Designing a nanobody against a bacterial CENP-V/GFA domain-containing protein

The target sequence is: MAVSAVEGSCLCGQVRFSLLPPFEKMLHCHCARCRKGTGTGHATNLLIGKEQISWLSGEDLISRFDLPGAKSFGKWFCRSCGSPVPRLSRSGYVVVPAGSLDSDPGISPSGRIFWDSRASWSCEEGDLPTYSGYPES

The starting nanobody sequence is: QVQLVEYGGGSVQAGGYLRLSCVASGSIDFIIFMGWYRQAPGKERELVASIKLGDIIKYADSVKGRFTISRDNAKNTVYLQMNSLKPEDTAVYYCAAEPYTPDDEMYWGQGTQVTVSS

Structure prediction before any mutation:
Amino acid sequence: MAVSAVEGSCLCGQVRFSLLPPFEKMLHCHCARCRKGTGTGHATNLLIGKEQISWLSGEDLISRFDLPGAKSFGKWFCRSCGSPVPRLSRSGYVVVPAGSLDSDPGISPSGRIFWDSRASWSCEEGDLPTYSGYPES
Amino acid sequence: QVQLVEYGGGSVQAGGYLRLSCVASGSIDFIIFMGWYRQAPGKERELVASIKLGDIIKYADSVKGRFTISRDNAKNTVYLQMNSLKPEDTAVYYCAAEPYTPDDEMYWGQGTQVTVSS
Repeated sequence: MAVSAVEGSCLCGQVRFSLLPPFEKMLHCHCARCRKGTGTGHATNLLIGKEQISWLSGEDLISRFDLPGAKSFGKWFCRSCGSPVPRLSRSGYVVVPAGSLDSDPGISPSGRIFWDSRASWSCEEGDLPTYSGYPES
Repeated sequence: QVQLVEYGGGSVQAGGYLRLSCVASGSIDFIIFMGWYRQAPGKERELVASIKLGDIIKYADSVKGRFTISRDNAKNTVYLQMNSLKPEDTAVYYCAAEPYTPDDEMYWGQGTQVTVSS
């Protein structure tokens, strides 16, 4: 059996990276920092060790904002397209925005954290009508 | 809350062995670090061995080759196998864990005494 790396990229494709398994922890975080950092109801983060990531291209395009007063929170993004990219925490682990992955990491989120800080409009997965594409008229 | 409980401390003759275990409970689904620290009387608490995400293991130089850290994720337990014990290994050994949080927090056990006699 071969070890399969999982690649990811920013929206414009210029920042590219590769992750080596195993992948153990993926979660939804509903804290205010994650909501503001993504512009959505939660961030979906894959947590890995720093030795598990290799940058394939575009590392010099990464801009960093590290939140003042936080030990380990920031936003790393491609300065060309604005897309979030993996960031190295000050604690030495890497936070991967799961939406930046180009293939399946083989794990799913195992929990929601900071649920009590969720936006008032956040809802659970089964609460909404589901359409395969746009709804038909 | 994370709660850590150490087991396996005690007294042993130099050259002997002990195995410590630390069982984590509570809000532990997202632990990114587990490790063992020790503190001898009059000295600062020092890292002995740790496991981080990706199974990255680190040892203090003074224990490398004699101590082995391992974990059982199904039981949320980390172990420290201590071989070839020396009197200078005498200390209170503490389990520590860091769950993933936005502001990083380290949780500590109550400590277990290890005494190595000449």

The site combines hydrophobic target residues, including Leu27, Leu47 and Tyr93 on strands and Ile113 in a loop, with polar ones such as Glu24, Lys25, Arg33 and Ser91. The nanobody reaches it with all three CDR loops. Numbering is sequential along each chain, not an antibody scheme.

All structures and binding outcomes here are computational predictions, and none has been measured. Each variant is compared with the reference, the best design so far. Mutated residues always belong to the binder, and the partners they touch belong to the target.

The first variant is Pro102Leu in CDR3, where the proline rests against Phe114. The mutation is computed to be favorable and enters the reference. Leucine keeps Phe114 and also reaches Cys31, so its longer side chain probably covers more nonpolar surface.

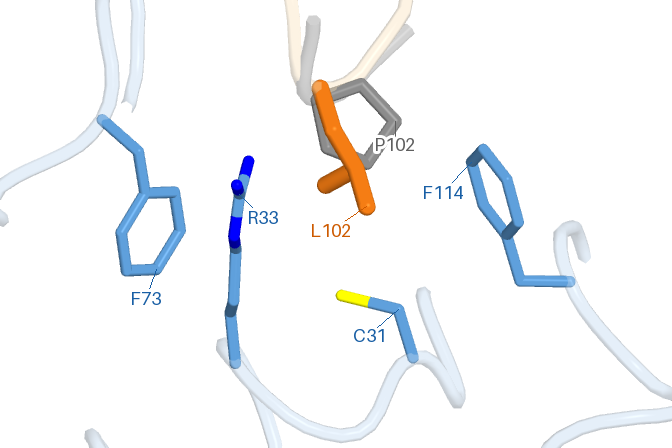
Pro102Leu near target Cys31, Arg33 and Phe114, with the old side chain gray, the new one orange and target residues blue. The close-ups each come from a single predicted structure, whose polar contacts are dashed; the description keeps to bonds found in a majority of the models.

Next come Asp29Phe, Gly54Leu and Asp104Phe. In the reference, Asp29 forms a salt bridge with Lys25, Gly54 grazes Glu24 and Gln52, and Asp104 hydrogen-bonds to Ser72, Ser91 and Tyr93. The result is a predicted loss, with no reliable placement of the binder. Phenylalanine cannot supply Asp104's hydrogen bonds, which may contribute.

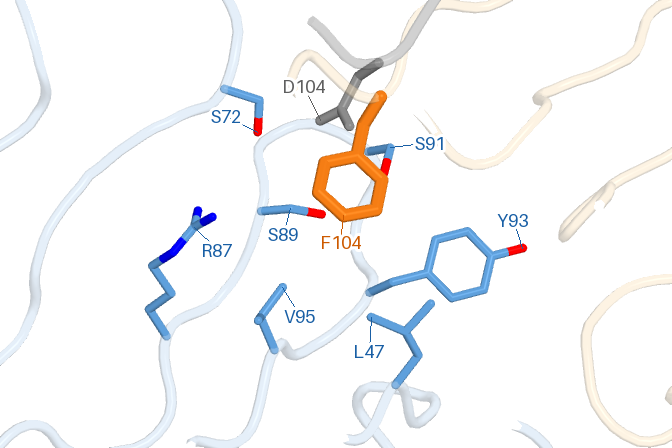
Asp104Phe with target Ser72, Ser91 and Tyr93.

Phe30Ile and Leu53Phe alter a CDR1 ring lying against Glu24, Lys25 and Leu47, and a CDR2 leucine against Leu47 and Ile48. The pair is computed to be strongly unfavorable, and the binding geometry becomes uncertain. All these side chains are hydrophobic, which suggests that shape matters around Leu47.

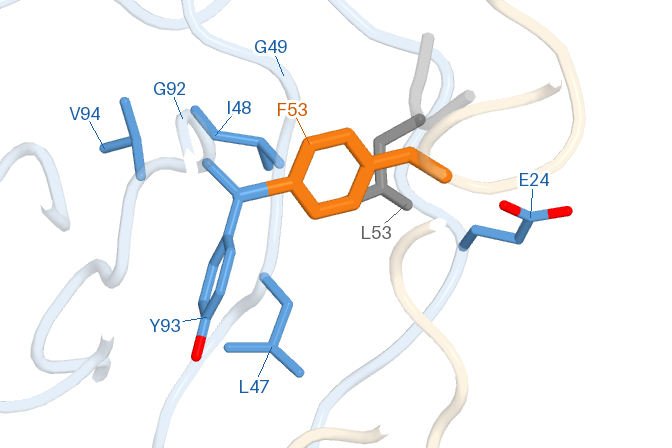
Leu53Phe beside target Leu47 and Ile48.

Lys52Ile changes a residue that only brushes Glu51, while its companion Tyr100Met replaces a ring nestled among Leu27, Leu47, Tyr93 and Ile113. A predicted loss follows, without a dependable model of the complex. Flexible methionine may cover that patch less well than a flat ring.

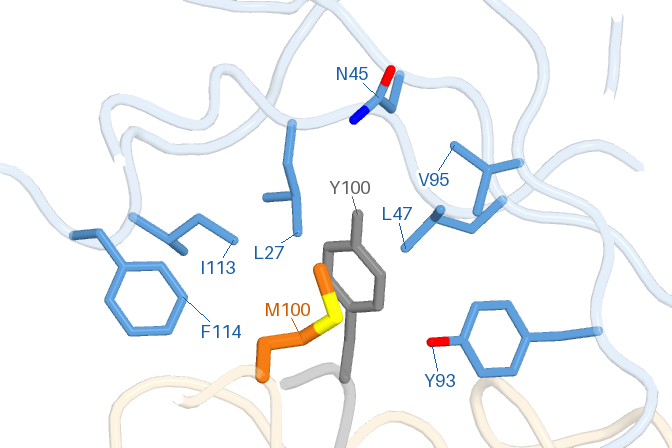
Tyr100Met among target Leu27, Leu47, Tyr93 and Ile113.

Gly54Val is tried alone, at the CDR2 glycine that skims Glu24 and Gln52. It is computed to be unfavorable, and no convincing pose emerges. Such faint contacts explain little. The loop may need the backbone freedom of glycine, or lack room for a side chain.

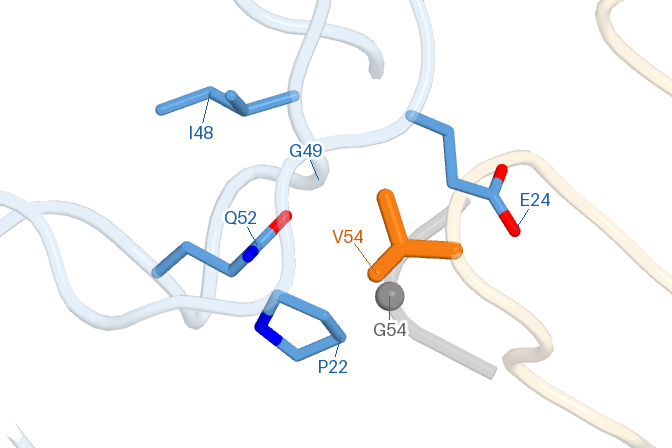
Gly54Val near target Glu24 and Gln52.

The following variant combines Ile32Leu, Ile56Thr and Leu102Ser. Ile32 leans on Tyr93, Ile56 hardly meets Glu51, and Leu102 covers Cys31 and Phe114. This set gives a predicted loss and an unresolved binding mode. Serine could forfeit the leucine's packing, but the three effects cannot be separated.

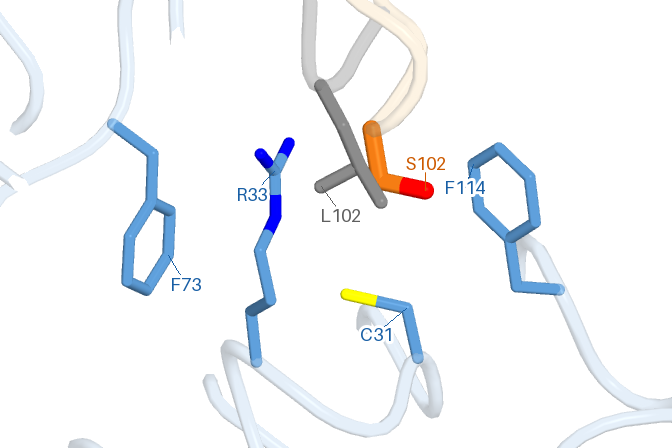
Leu102Ser with target Cys31 and Phe114.

Asp29Pro, Phe30Ile and Thr101Val act on the salt bridge to Lys25, the neighboring ring that reaches Leu47, and a light touch on Tyr93. The predicted loss is large, and the binder cannot be placed with confidence. Phe30Ile is common to both large losses so far, though proline might also distort CDR1.

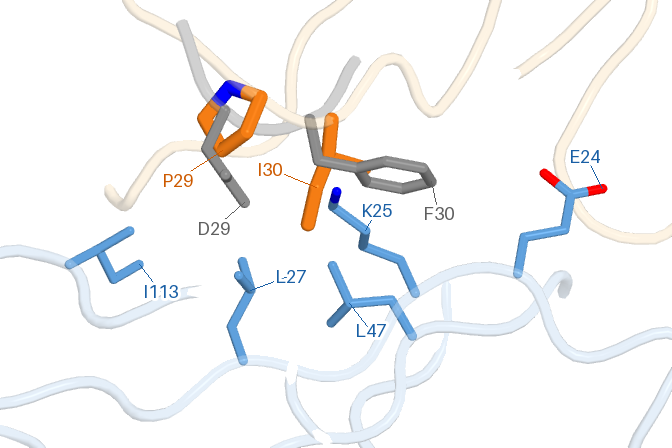
Phe30Ile and Asp29Pro near target Glu24, Lys25 and Leu47.

With Phe30Met, Gly54Ile and Tyr100Lys, both aromatic residues on Leu47 change, along with the glycine near Gln52. The combination is computed to be strongly unfavorable and yields no trustworthy complex. Lysine would bring a charge into a hydrophobic patch, a plausible cost on top of losing the rings and the glycine.

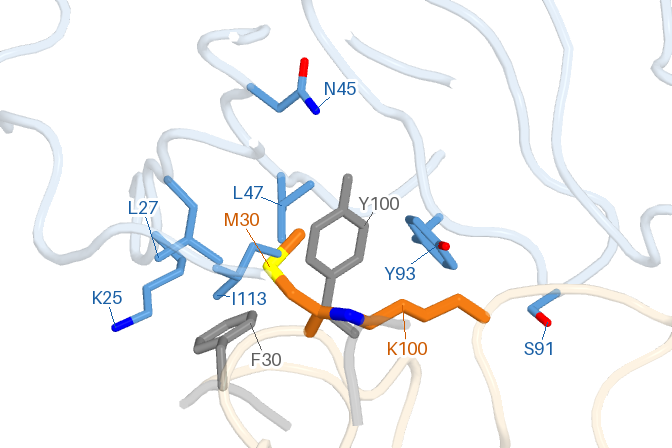
Tyr100Lys and Phe30Met near target Lys25, Leu27, Leu47 and Tyr93, with the variant laid onto the earlier design's pose.

Ile32Val trims one carbon from the CDR1 residue resting on Tyr93. The prediction is essentially unchanged, so the reference stays. Valine still meets Tyr93, suggesting that the extra carbon adds little.

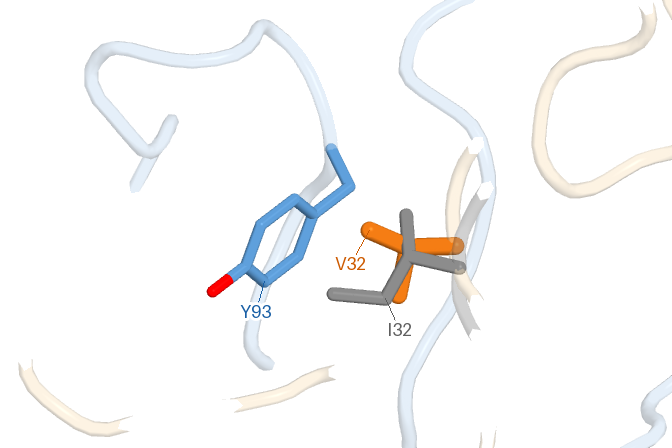
Ile32Val against target Tyr93.

Asp29Leu, Leu53Trp and Asp104Tyr enlarge the residues facing Lys25, the Leu47 and Ile48 pair, and the hydroxyls of Ser72, Ser91 and Tyr93, respectively. They bring a large predicted loss, and the model settles on no clear pose. Crowding and disrupted polar bonds are both possible causes.

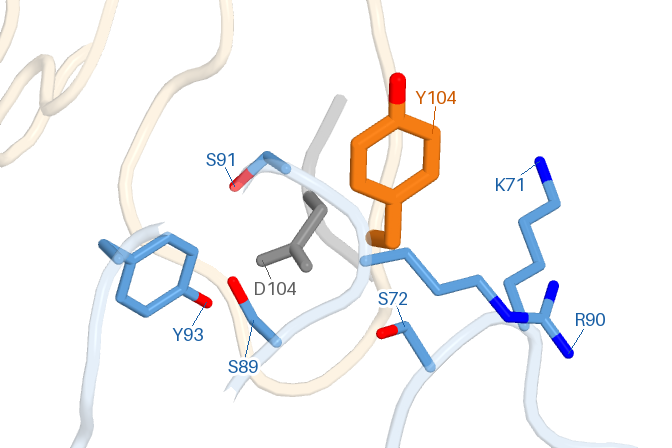
Asp104Tyr among target Ser72, Ser91 and Tyr93.

Ile32Val returns alongside Asp55Tyr and Asp103Asn. Ile32 contacts Tyr93, Asp55 sits near the like-charged Glu24, and Asp103 forms a salt bridge with Arg33. This is a predicted gain, and all three mutations join the reference. Tyr55 lies against Pro22, Glu24 and Gln52 and hydrogen-bonds to Gln52, while Val32 keeps Tyr93 and Asn103 only grazes Lys71. The pose shifts, also breaking the salt bridges from binder Asp29 to Lys25 and from binder Arg71 to Glu24. Trading repulsion for packing at position 55 is a likely benefit, although it is not tested alone.

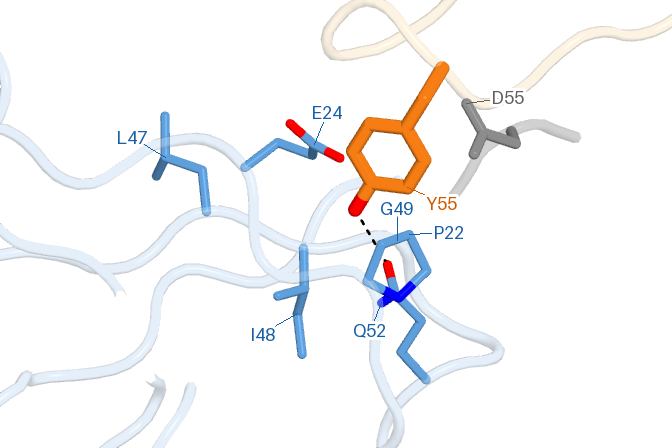
Asp55Tyr with target Pro22, Glu24 and Gln52.

Phe30Leu, Ile56Phe and Asp104Glu are then applied. Phe30 now covers Lys25, Leu27 and Leu47, Ile56 is at the fringe of Gly49 and Gln52, and Asp104 touches Lys71 and hydrogen-bonds to Ser72. The variant is computed to be strongly unfavorable, with its docking left in doubt. Every variant lacking Phe30 has fared this badly, hinting that its ring matters, though other mutations always accompany the change.

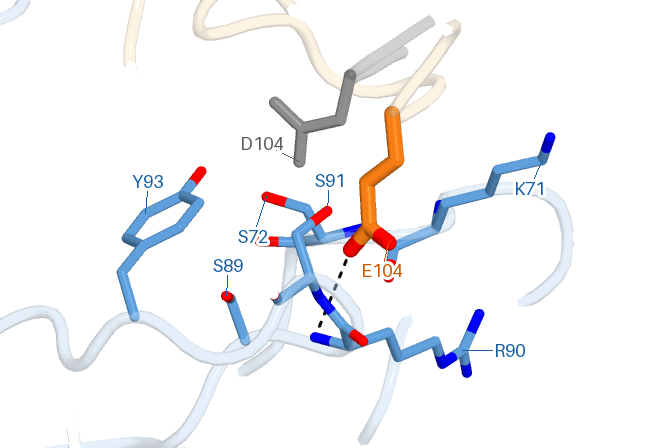
Asp104Glu near target Lys71, Ser72 and Ser91.

Glu98Met, Leu102Asp and Asn103Tyr all fall in CDR3. Glu98 hydrogen-bonds to Ser91, Leu102 sits on Cys31 and Phe114, and Asn103 brushes Lys71. Together they are computed to be favorable and are carried forward. Met98, Asp102 and Tyr103 make only glancing contact with Ser91, Lys71 and Ser72, respectively, while binder Thr101 takes up Phe114. These contacts do not explain the gain, but leucine is evidently dispensable at position 102 in this setting.

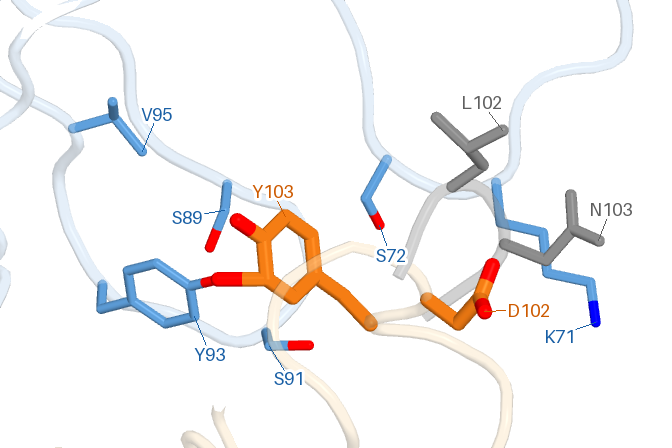
Leu102Asp and Asn103Tyr near target Lys71 and Ser72, with the old binder laid onto the new pose.

Asp29Tyr is paired with Tyr103Asp, which restores the starting residue there. Asp29 at this stage touches Ile113 and hydrogen-bonds to the Phe114 backbone, and Tyr103 scarcely reaches Ser72. A predicted gain makes this the new reference. Tyr29 spreads across Lys25, Leu27, Gly111 and Ile113, with hydrogen bonds to Lys25 and Ser110. Asp103 rests against Lys71 and hydrogen-bonds to its backbone. Either mutation could be responsible. Phenylalanine, proline and leucine at position 29 appeared in losing variants, but with different companions and an earlier reference.

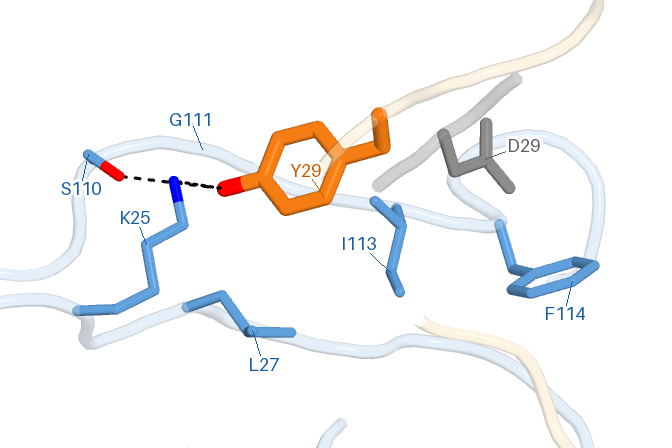
Asp29Tyr with target Lys25, Leu27, Ser110, Gly111 and Ile113.

Another variant carries Tyr29Asp, Tyr100Phe and Asp104Glu. Tyr29 spans the surface from Lys25 to Ile113, Tyr100 occupies the patch around Leu47, and Asp104 bonds to Ser72, Ser91 and Tyr93. The outcome is a predicted loss. Asp29 falls back to Ile113 and the Phe114 backbone, Phe100 keeps the tyrosine's partners, and Glu104 adds Ser89 and Arg90 to its neighbors. Reduced coverage at position 29 is one possible cost.

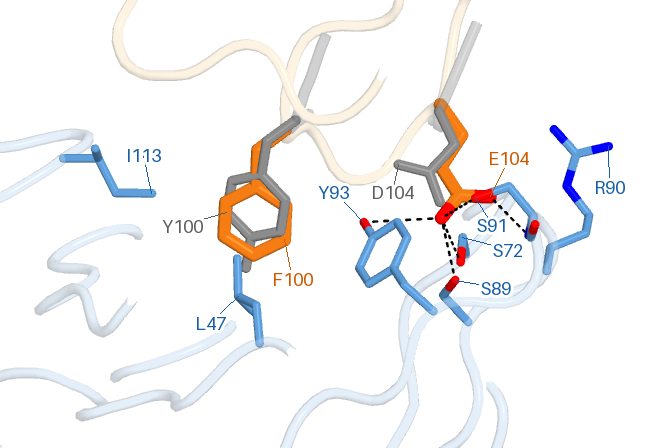
Asp104Glu and Tyr100Phe near target Leu47, Ser72, Ser91 and Tyr93.

Tyr100Phe and Asp104Glu are also tried with Tyr29 retained, again changing the ring on the hydrophobic patch and the acid among the hydroxyls. The pair is computed to be unfavorable. Phe100 packs as before and Glu104 makes additional hydrogen bonds, but binder Tyr29 loses Lys25 and Ser110. The longer acid or the missing hydroxyl may nudge the binder out of register. Extra hydrogen bonds in one place do not guarantee a better interface.

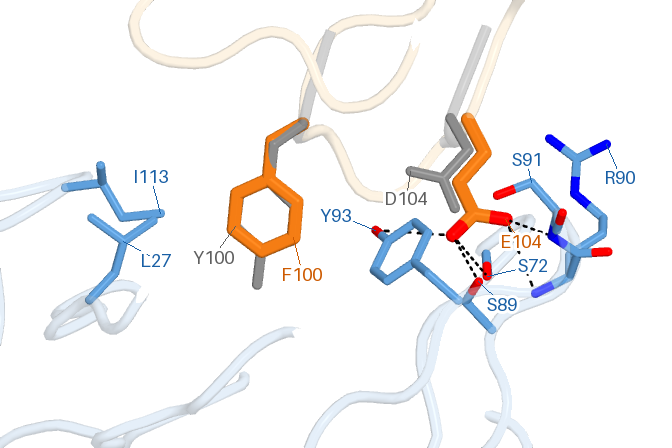
Asp104Glu and Tyr100Phe near target Leu27, Ser72, Ser89 and Tyr93.

The best design overall is the reference produced by Asp29Tyr and Tyr103Asp: QVQLVEYGGGSVQAGGYLRLSCVASGSIYFIVFMGWYRQAPGKERELVASIKLGYIIKYADSVKGRFTISRDNAKNTVYLQMNSLKPEDTAVYYCAAMPYTDDDEMYWGQGTQVTVSS

It differs from the start by Asp29Tyr, Ile32Val, Asp55Tyr, Glu98Met and Pro102Asp. The predicted gain over the start is large, and the modelled interface is moderately confident. In this model, binder Asp102 and Glu105 form salt bridges with target Arg33 and Lys71, respectively.

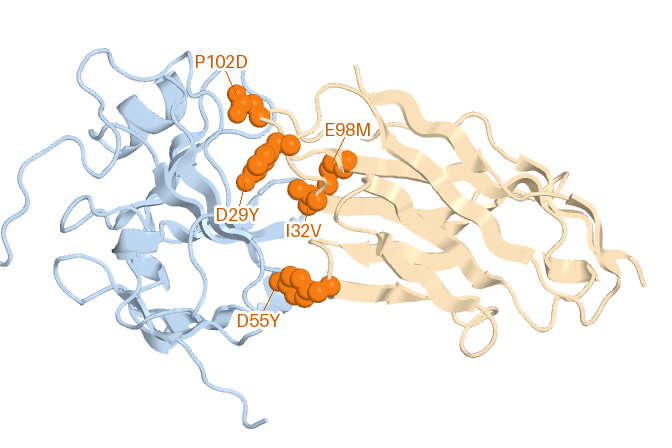
The whole final complex, with the target pale blue, the binder pale orange and side chains that differ from the start as orange spheres.

Against this target, the predictions favor a hydrophobic center, with binder Tyr100 on Leu27, Leu47, Tyr93 and Ile113, Phe30 on Lys25 and Leu47, Leu53 on Leu47 and Ile48, and valine or isoleucine at position 32 on Tyr93. At the edges they favor tyrosines at positions 29 and 55, which can both pack and hydrogen-bond. In CDR3 they favor a short acid at position 104 for the target's hydroxyls, with further acids facing Arg33 and Lys71.

The predictions argue against replacing Phe30 or Tyr100, enlarging Leu53 or Asp104, adding a bulky side chain at Gly54, and probably leaving an acid at position 55 beside target Glu24. Of these cautions, only the one at Gly54 rests on an isolated mutation, and the others are inferred from combinations.